# A minibinder interface on a universal stress protein

A phenylalanine projects from a helix of the target, a universal stress protein family protein from *Klebsormidium nitens*, close to a strand of valines and leucine. This surface is the site addressed by the 64-residue minibinder examined here. All structures and outcomes below are computed predictions, with no affinity measurements behind them.

Target sequence: MADAGISAHKEQEPEAAKSPPVQTPEQPHPASGQRFLCAIDGSEGSKAAFKFLLEKMVVAERGDSIVLFEACKQLSREPMEPESRFYPDLIFINDLQRKMVQEEEERRSRQQLQKLGELASAINVPCEVVVATGDPREVIPKFISEHPVEIVAVGSRGLGPMQRLFLGSVSSHLVHHLSVPVLVVSPPRAKP

Starting binder sequence: MVELEVKNFEELRDLLINEWKEIKEKYGDEEVVINILEEDEKDYEPVLFIGKDGVALRVYQKKE

In silico complex, binder last:
Amino acid sequence: MADAGISAHKEQEPEAAKSPPVQTPEQPHPASGQRFLCAIDGSEGSKAAFKFLLEKMVVAERGDSIVLFEACKQLSREPMEPESRFYPDLIFINDLQRKMVQEEEERRSRQQLQKLGELASAINVPCEVVVATGDPREVIPKFISEHPVEIVAVGSRGLGPMQRLFLGSVSSHLVHHLSVPVLVVSPPRAKP
Amino acid sequence: MVELEVKNFEELRDLLINEWKEIKEKYGDEEVVINILEEDEKDYEPVLFIGKDGVALRVYQKKE
Repeated sequence: MADAGISAHKEQEPEAAKSPPVQTPEQPHPASGQRFLCAIDGSEGSKAAFKFLLEKMVVAERGDSIVLFEACKQLSREPMEPESRFYPDLIFINDLQRKMVQEEEERRSRQQLQKLGELASAINVPCEVVVATGDPREVIPKFISEHPVEIVAVGSRGLGPMQRLFLGSVSSHLVHHLSVPVLVVSPPRAKP
Repeated sequence: MVELEVKNFEELRDLLINEWKEIKEKYGDEEVVINILEEDEKDYEPVLFIGKDGVALRVYQKKE
């Protein structure tokens, strides 16, 4: 009796929003594409690492993507060393001036990473630019713990006198502390 | 030292993504070198070190 005809639901049932928005819903499946991170510090080695990823590692048709990551140095209000070491450009008269320089450095870094990221756009590889302030040995692992990637690429300092694999302090730290492979890429050299 | 072979950089990528943990567990104290067999990519020296120093690939040197 009583209730069947009452279809108390019909007023609500809301085809009202029926543009069946087929759920942009869930994020892209991680298994359909691989996510890479490239640490950029402005050196030729770091740019070579990015170009290597684009040329040899990512496959746009698989949905691969890259994160370009740069750690900007936290500028200090007061230098910890006497300025007799000739770091006068790190001395700020007040905190407002320091913050303005910090923001400009971050903006400039982001702009440069976005320009570099155009190489990925040219081959239809999505590229996310991330600039974080802090020690790269701390900010990179933290980012990865929150935003997993499958492979990390970093640049090397080029060839040392020993020709052995030589890791700088950042790359050595990442190699030892990350749970994913770390590729250390040197810039191309002319055959001297 | 352990040598592994892959055909090209696509296989290198797949090995690193899909098999890295097995390789690290199996050869964790050994130096592992991965050779890429296709000749047109010999501008790179793909040496992977697996162990306390982690994994590294040296990418450099055009032969031209």

In the starting model, binder F9, Y44 and V59 gather around that phenylalanine, target F52. The binder's first helix also reaches target M57, I151 and P181, while its fourth strand runs beside target L183 to S186. Each mutant is made from, and compared with, the working design, meaning the best sequence up to that point.

## The first helix and third strand

The first mutant combines R13F and I17Y in the binder's first helix, and the predicted effect is strongly negative. Binder R13 had rested against target F36, M57 and R62, with a hydrogen bond to the M57 backbone and a salt bridge to target D64. Binder I17 had met target Q34, E150 and I151. The mutant cannot be placed reliably, so its contacts are unknown. Phenylalanine cannot supply arginine's polar bonds, and tyrosine may crowd the isoleucine's site, but the two effects cannot be separated.

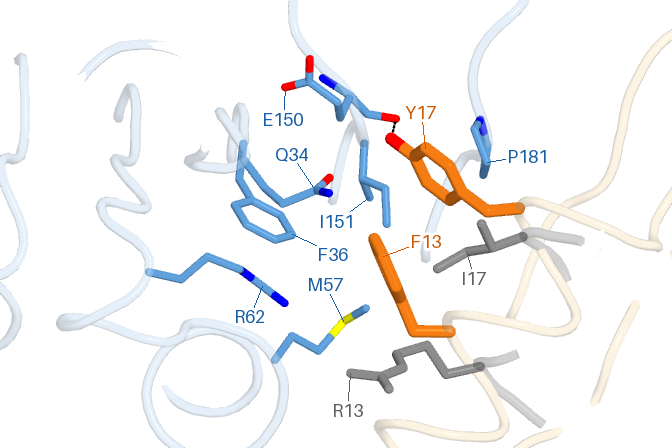
R13F and I17Y near target F36, M57, R62 and I151, with old side chains in gray, new ones in orange and target residues in blue. Only one of the repeated predictions is pictured each time, with dashes for its possible hydrogen bonds; the text goes by what most predictions agree on, which may be fewer bonds.

I23L in the first helix, together with G51F in the third strand, is predicted to be beneficial. Binder position 23 makes no lasting contact with either side chain. At position 51, where glycine offered nothing, the new ring lies against target V175 and H176. Binder D53 also gains a hydrogen bond to target H176, and binder W20 reaches target S179. Covering this helical patch is the likeliest source of the gain, although G51F is not tested alone. Both replacements enter the working design.

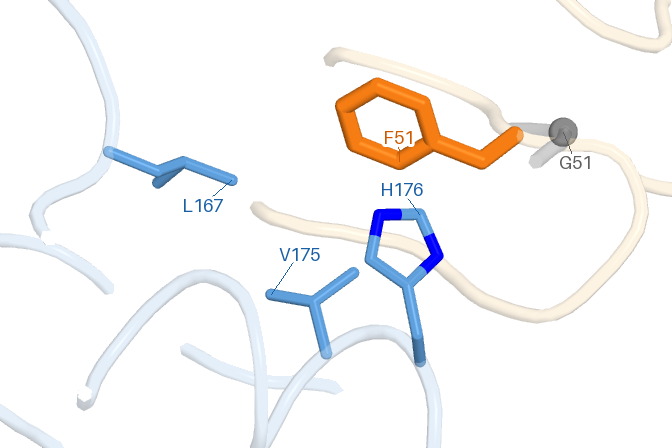
G51F beside target L167, V175 and H176.

Pairing Y44A in the third strand with K63L near the C terminus has a strongly negative predicted effect. Binder Y44 had leaned on target F52 and K56 and hydrogen-bonded to target E55, and alanine keeps none of this. Binder L63 meets target A190, where lysine had only grazed target P188 and R189. The binder shifts, and its helix loses contacts with target R62, S179 and V180. Removing a ring from beside target F52 plausibly accounts for much of the loss.

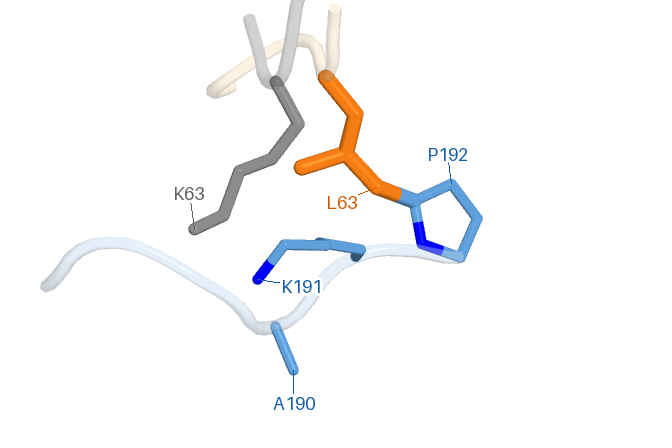
K63L near target A190, K191 and P192, with the old binder laid onto the new pose.

## The helix face and its surroundings

R13M in the helix and A56H in the fourth strand are together predicted to be deleterious. Methionine still touches target M57, but gives up arginine's backbone hydrogen bond, its contact with target F36 and its salt bridge to target D64. The salt bridge between binder E10 and target R62 also disappears. Histidine extends alanine's contact with target V175 to target L167, V182 and V184, yet the pair is still unfavorable. As with R13F, a nonpolar side chain seems an incomplete substitute for arginine.

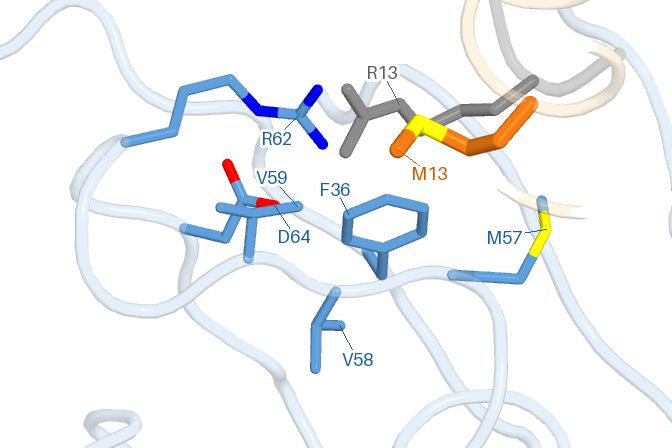
R13M among target F36, M57, R62 and D64.

For F9A in the helix with D53Y in a loop, the predicted effect is strongly negative. Alanine retains contact with target K56 but no longer reaches target F52, and binder Y44 loses its hold on target F52 and E55. Binder Y53 lies against target V175 and H176 without the hydrogen bond that aspartate made to the histidine. Although binder L57 now touches target F52, the loss of aromatic neighbors there, of the hydrogen bond, or of both probably outweighs it.

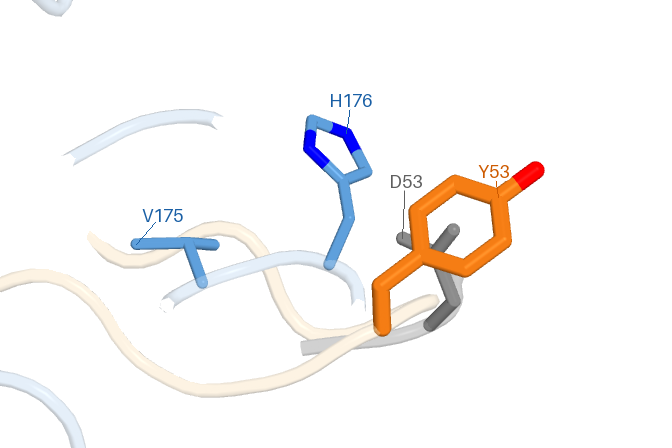
D53Y beside target V175 and H176.

The mutant carrying L16N in the helix and E39R in a loop is predicted to be strongly deleterious. Binder L16 had sat against target I151 and P181, whereas binder E39 had no consistent partner. No dependable complex emerges for the mutant. A polar amide would suit that nonpolar patch poorly, though the charge reversal may also contribute.

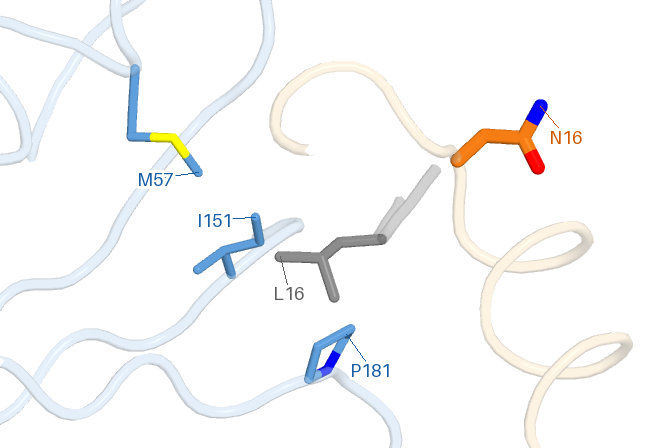
L16N near target M57, I151 and P181, with the mutant laid onto the earlier design's pose.

Combining F9E in the helix with D43E in a loop gives a strongly negative predicted effect. Both glutamates form salt bridges with target K56, a new interaction for the previously unengaged position 43. However, binder position 9 loses target F52, and binder R13 loses target F36. Exposed charge pairs must compete with water, and here they apparently cannot make up for lost hydrophobic contact.

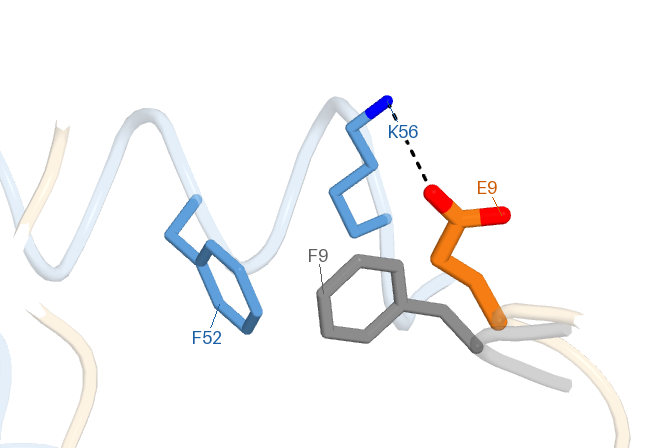
F9E beside target F52 and K56.

F9V in the helix and Y60F in the fourth strand are predicted to be strongly deleterious as a pair. Binder F9 had contacted target F52 and K56, and binder Y60 target S186 and R189. The mutant's placement is too uncertain for a comparison. Alanine, glutamate and valine at position 9 all accompany large losses, which suggests a need for a large ring rather than merely a nonpolar group, although each comes with a second replacement.

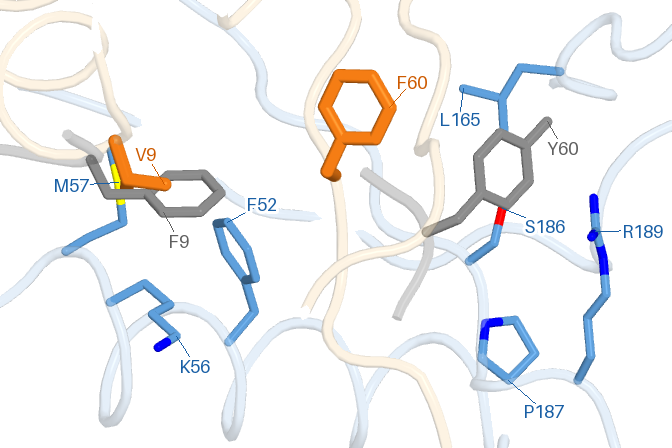
F9V and Y60F with target F52, K56, S186 and R189.

## The sheet and the neighboring target loops

With W20R in the helix and P46F in the third strand, the predicted effect is positive. Tryptophan had covered target S179, V180 and P181. Arginine keeps the proline contact and hydrogen-bonds to the backbone of target S179. Binder F46 reaches target F52, which proline did not, and removing proline may also make the strand more regular. The fourth strand gains contacts with target P181 and V185, while the helix loses some with target Q34, R62 and I151. Either replacement could be responsible, and both are carried forward.

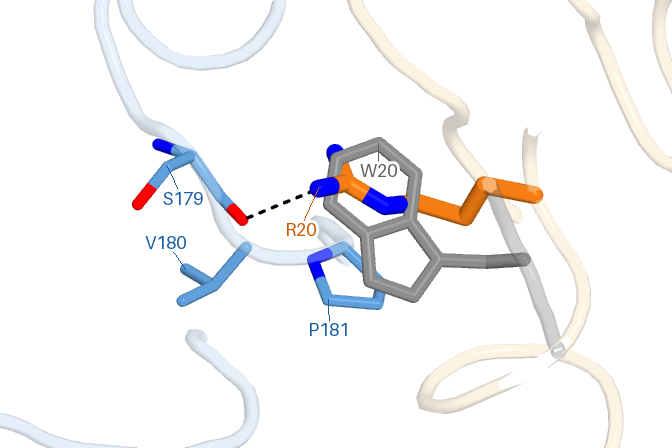
W20R beside target S179, V180 and P181.

F46I and L57F, on the third and fourth strands, have a strongly negative predicted effect. Isoleucine fails to maintain the contact with target F52. Binder F57 preserves leucine's contact with target L183 and its backbone hydrogen bonds to target V182 and V184, but neighboring binder residues lose target F166, P181 and V185. The cost may come from the missing ring at 46, excess bulk at 57, or both.

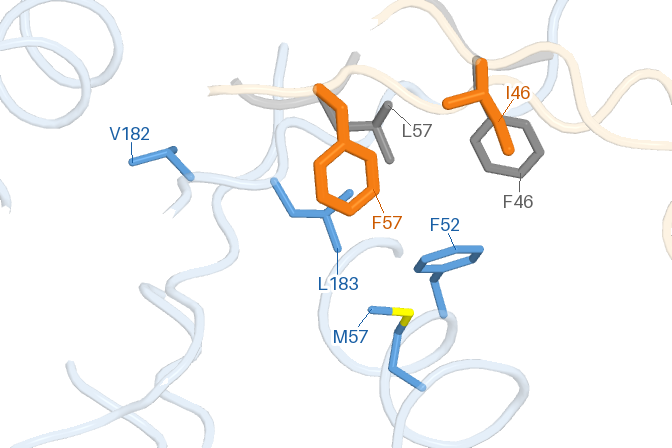
L57F and F46I near target F52, M57, V182 and L183.

On the same two strands, F49Y and V55L are predicted to be beneficial. Tyrosine touches target L165 just as phenylalanine did. Leucine keeps valine's backbone hydrogen bond to target V182 but drops its contact with target P181. Elsewhere, the hydrogen bond from binder D53 to target H176 and the contact of binder A56 with target V175 reappear, while binder R58 loses its bond to the target F166 backbone. These changes do not clearly explain the gain. Both replacements join the working design.

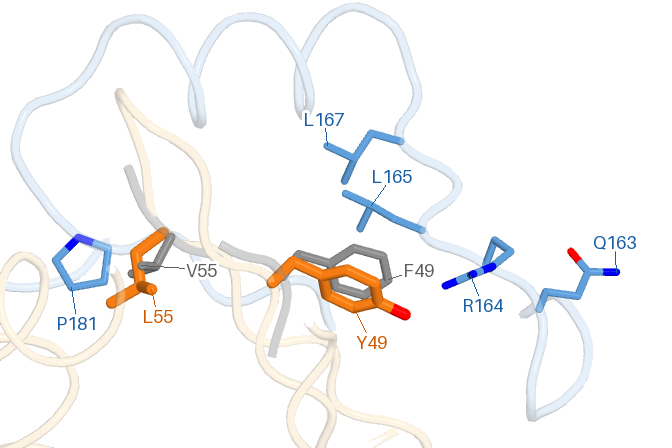
V55L and F49Y near target L165, L167 and P181.

D29N in a loop with R58F in the fourth strand is predicted to be neutral. Binder position 29 remains unengaged. At 58, arginine's hydrogen bond to the target G160 backbone gives way to nonpolar contact with target L165, F166, L167 and V184, and binder Y60 trades target S186 for L165. Gains and losses may roughly cancel, and the working design is unchanged.

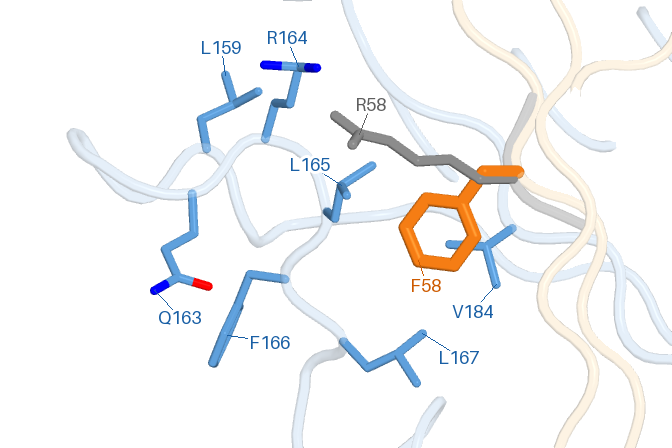
R58F among target L165, F166, L167 and V184.

Introducing R58K and Y60K into the fourth strand has essentially no predicted effect. Binder R58 had bonded to target G160, while binder Y60 had contacted target G160, P161 and S186 and hydrogen-bonded to target R189. The lysines only brush the surface, and binder Y44 regains its bond to target E55. The original side-chain contacts at 58 and 60 thus appear dispensable, though neither lysine is adopted.

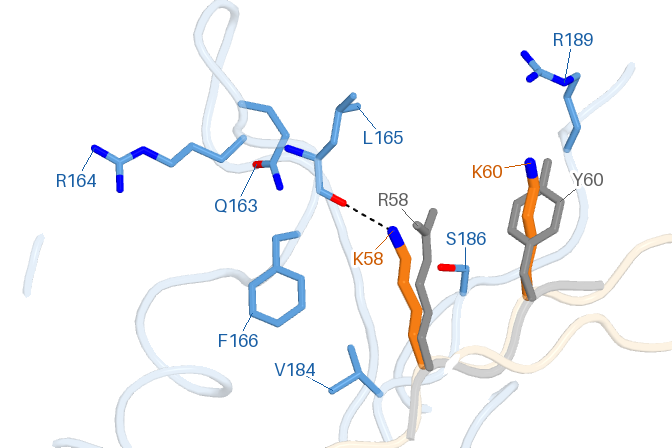
R58K and Y60K near target L165, V184, S186 and R189.

## The start of the fourth strand

For Y49V in the third strand with L55N in the fourth, the predicted effect is strongly negative. Valine loses tyrosine's contact with target L165, asparagine loses the backbone hydrogen bond to target V182, and the binder adopts a different pose. Because that bond belongs to the main chain, any effect of asparagine on it is probably indirect, perhaps through its weaker preference for strand geometry.

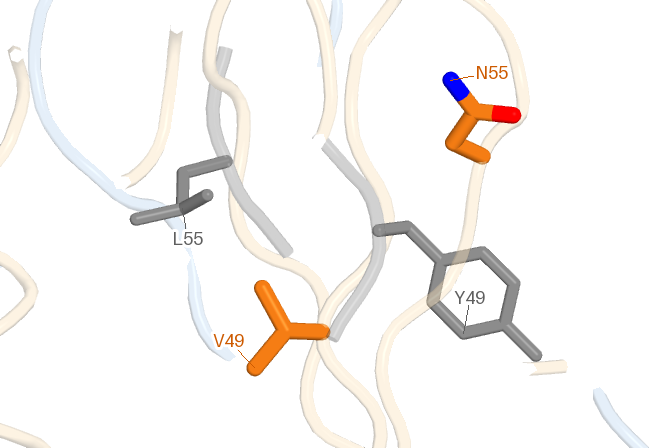
Y49V and L55N, with the old binder laid onto the new pose and no target residue close enough to be drawn.

L55N paired with E64K at the C terminus is predicted to be strongly deleterious. Binder position 64 has no stable contact before or after, while position 55 again loses target V182. The binder shifts, separating its L16 from target P181 and its D53 from target H176. New interactions, including a salt bridge from binder E45 to target R189, do not compensate. L55N is the probable common cause in these two mutants, although it never appears alone.

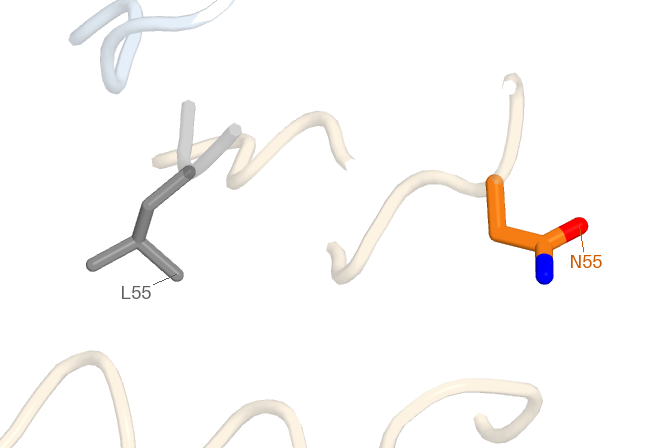
L55N, with the old binder laid onto the new pose and no target residue within drawing distance.

## The interface as a whole

The best design carries W20R, I23L, P46F, F49Y, G51F and V55L, and their combined predicted effect relative to the start is strongly positive. Its interface is modelled with confidence.

Final binder sequence: MVELEVKNFEELRDLLINERKELKEKYGDEEVVINILEEDEKDYEFVLYIFKDGLALRVYQKKE

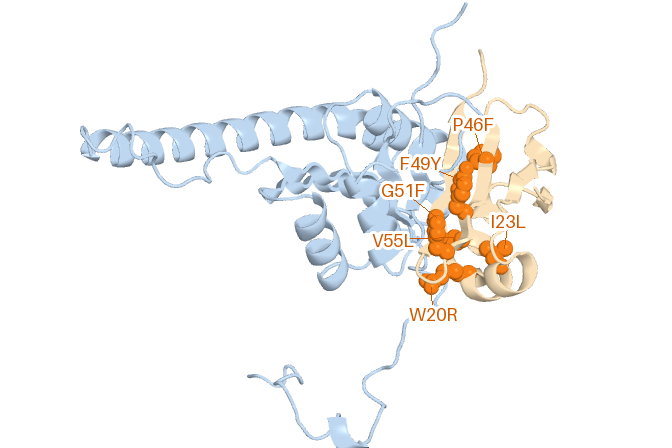
The final complex, with the target in pale blue, the binder in pale orange and side chains that differ from the start as orange spheres.

The predictions favor a binder that surrounds target F52 with aromatic side chains at positions 9, 44 and 46, and pairs its fourth strand with the backbone of target V182, V184 and S186. Aliphatic residues at binder positions 55, 57 and 59 suit that pairing. Around this core, the favored arrangement has rings at binder 49 and 51 against target L165 and the V175–H176 patch, with aspartate at 53 bonding to the histidine. On the binder helix, it has arginine at 13 for the target M57 backbone, and nonpolar residues at 16 and 17 for target P181 and I151. Binder positions 58 and 60 appear tolerant.

Since the replacements come in pairs, these assignments remain inferences. The predictions argue against shrinking the rings around target F52, trading them for salt bridges, making binder position 13 nonpolar, or placing asparagine at 16 or 55.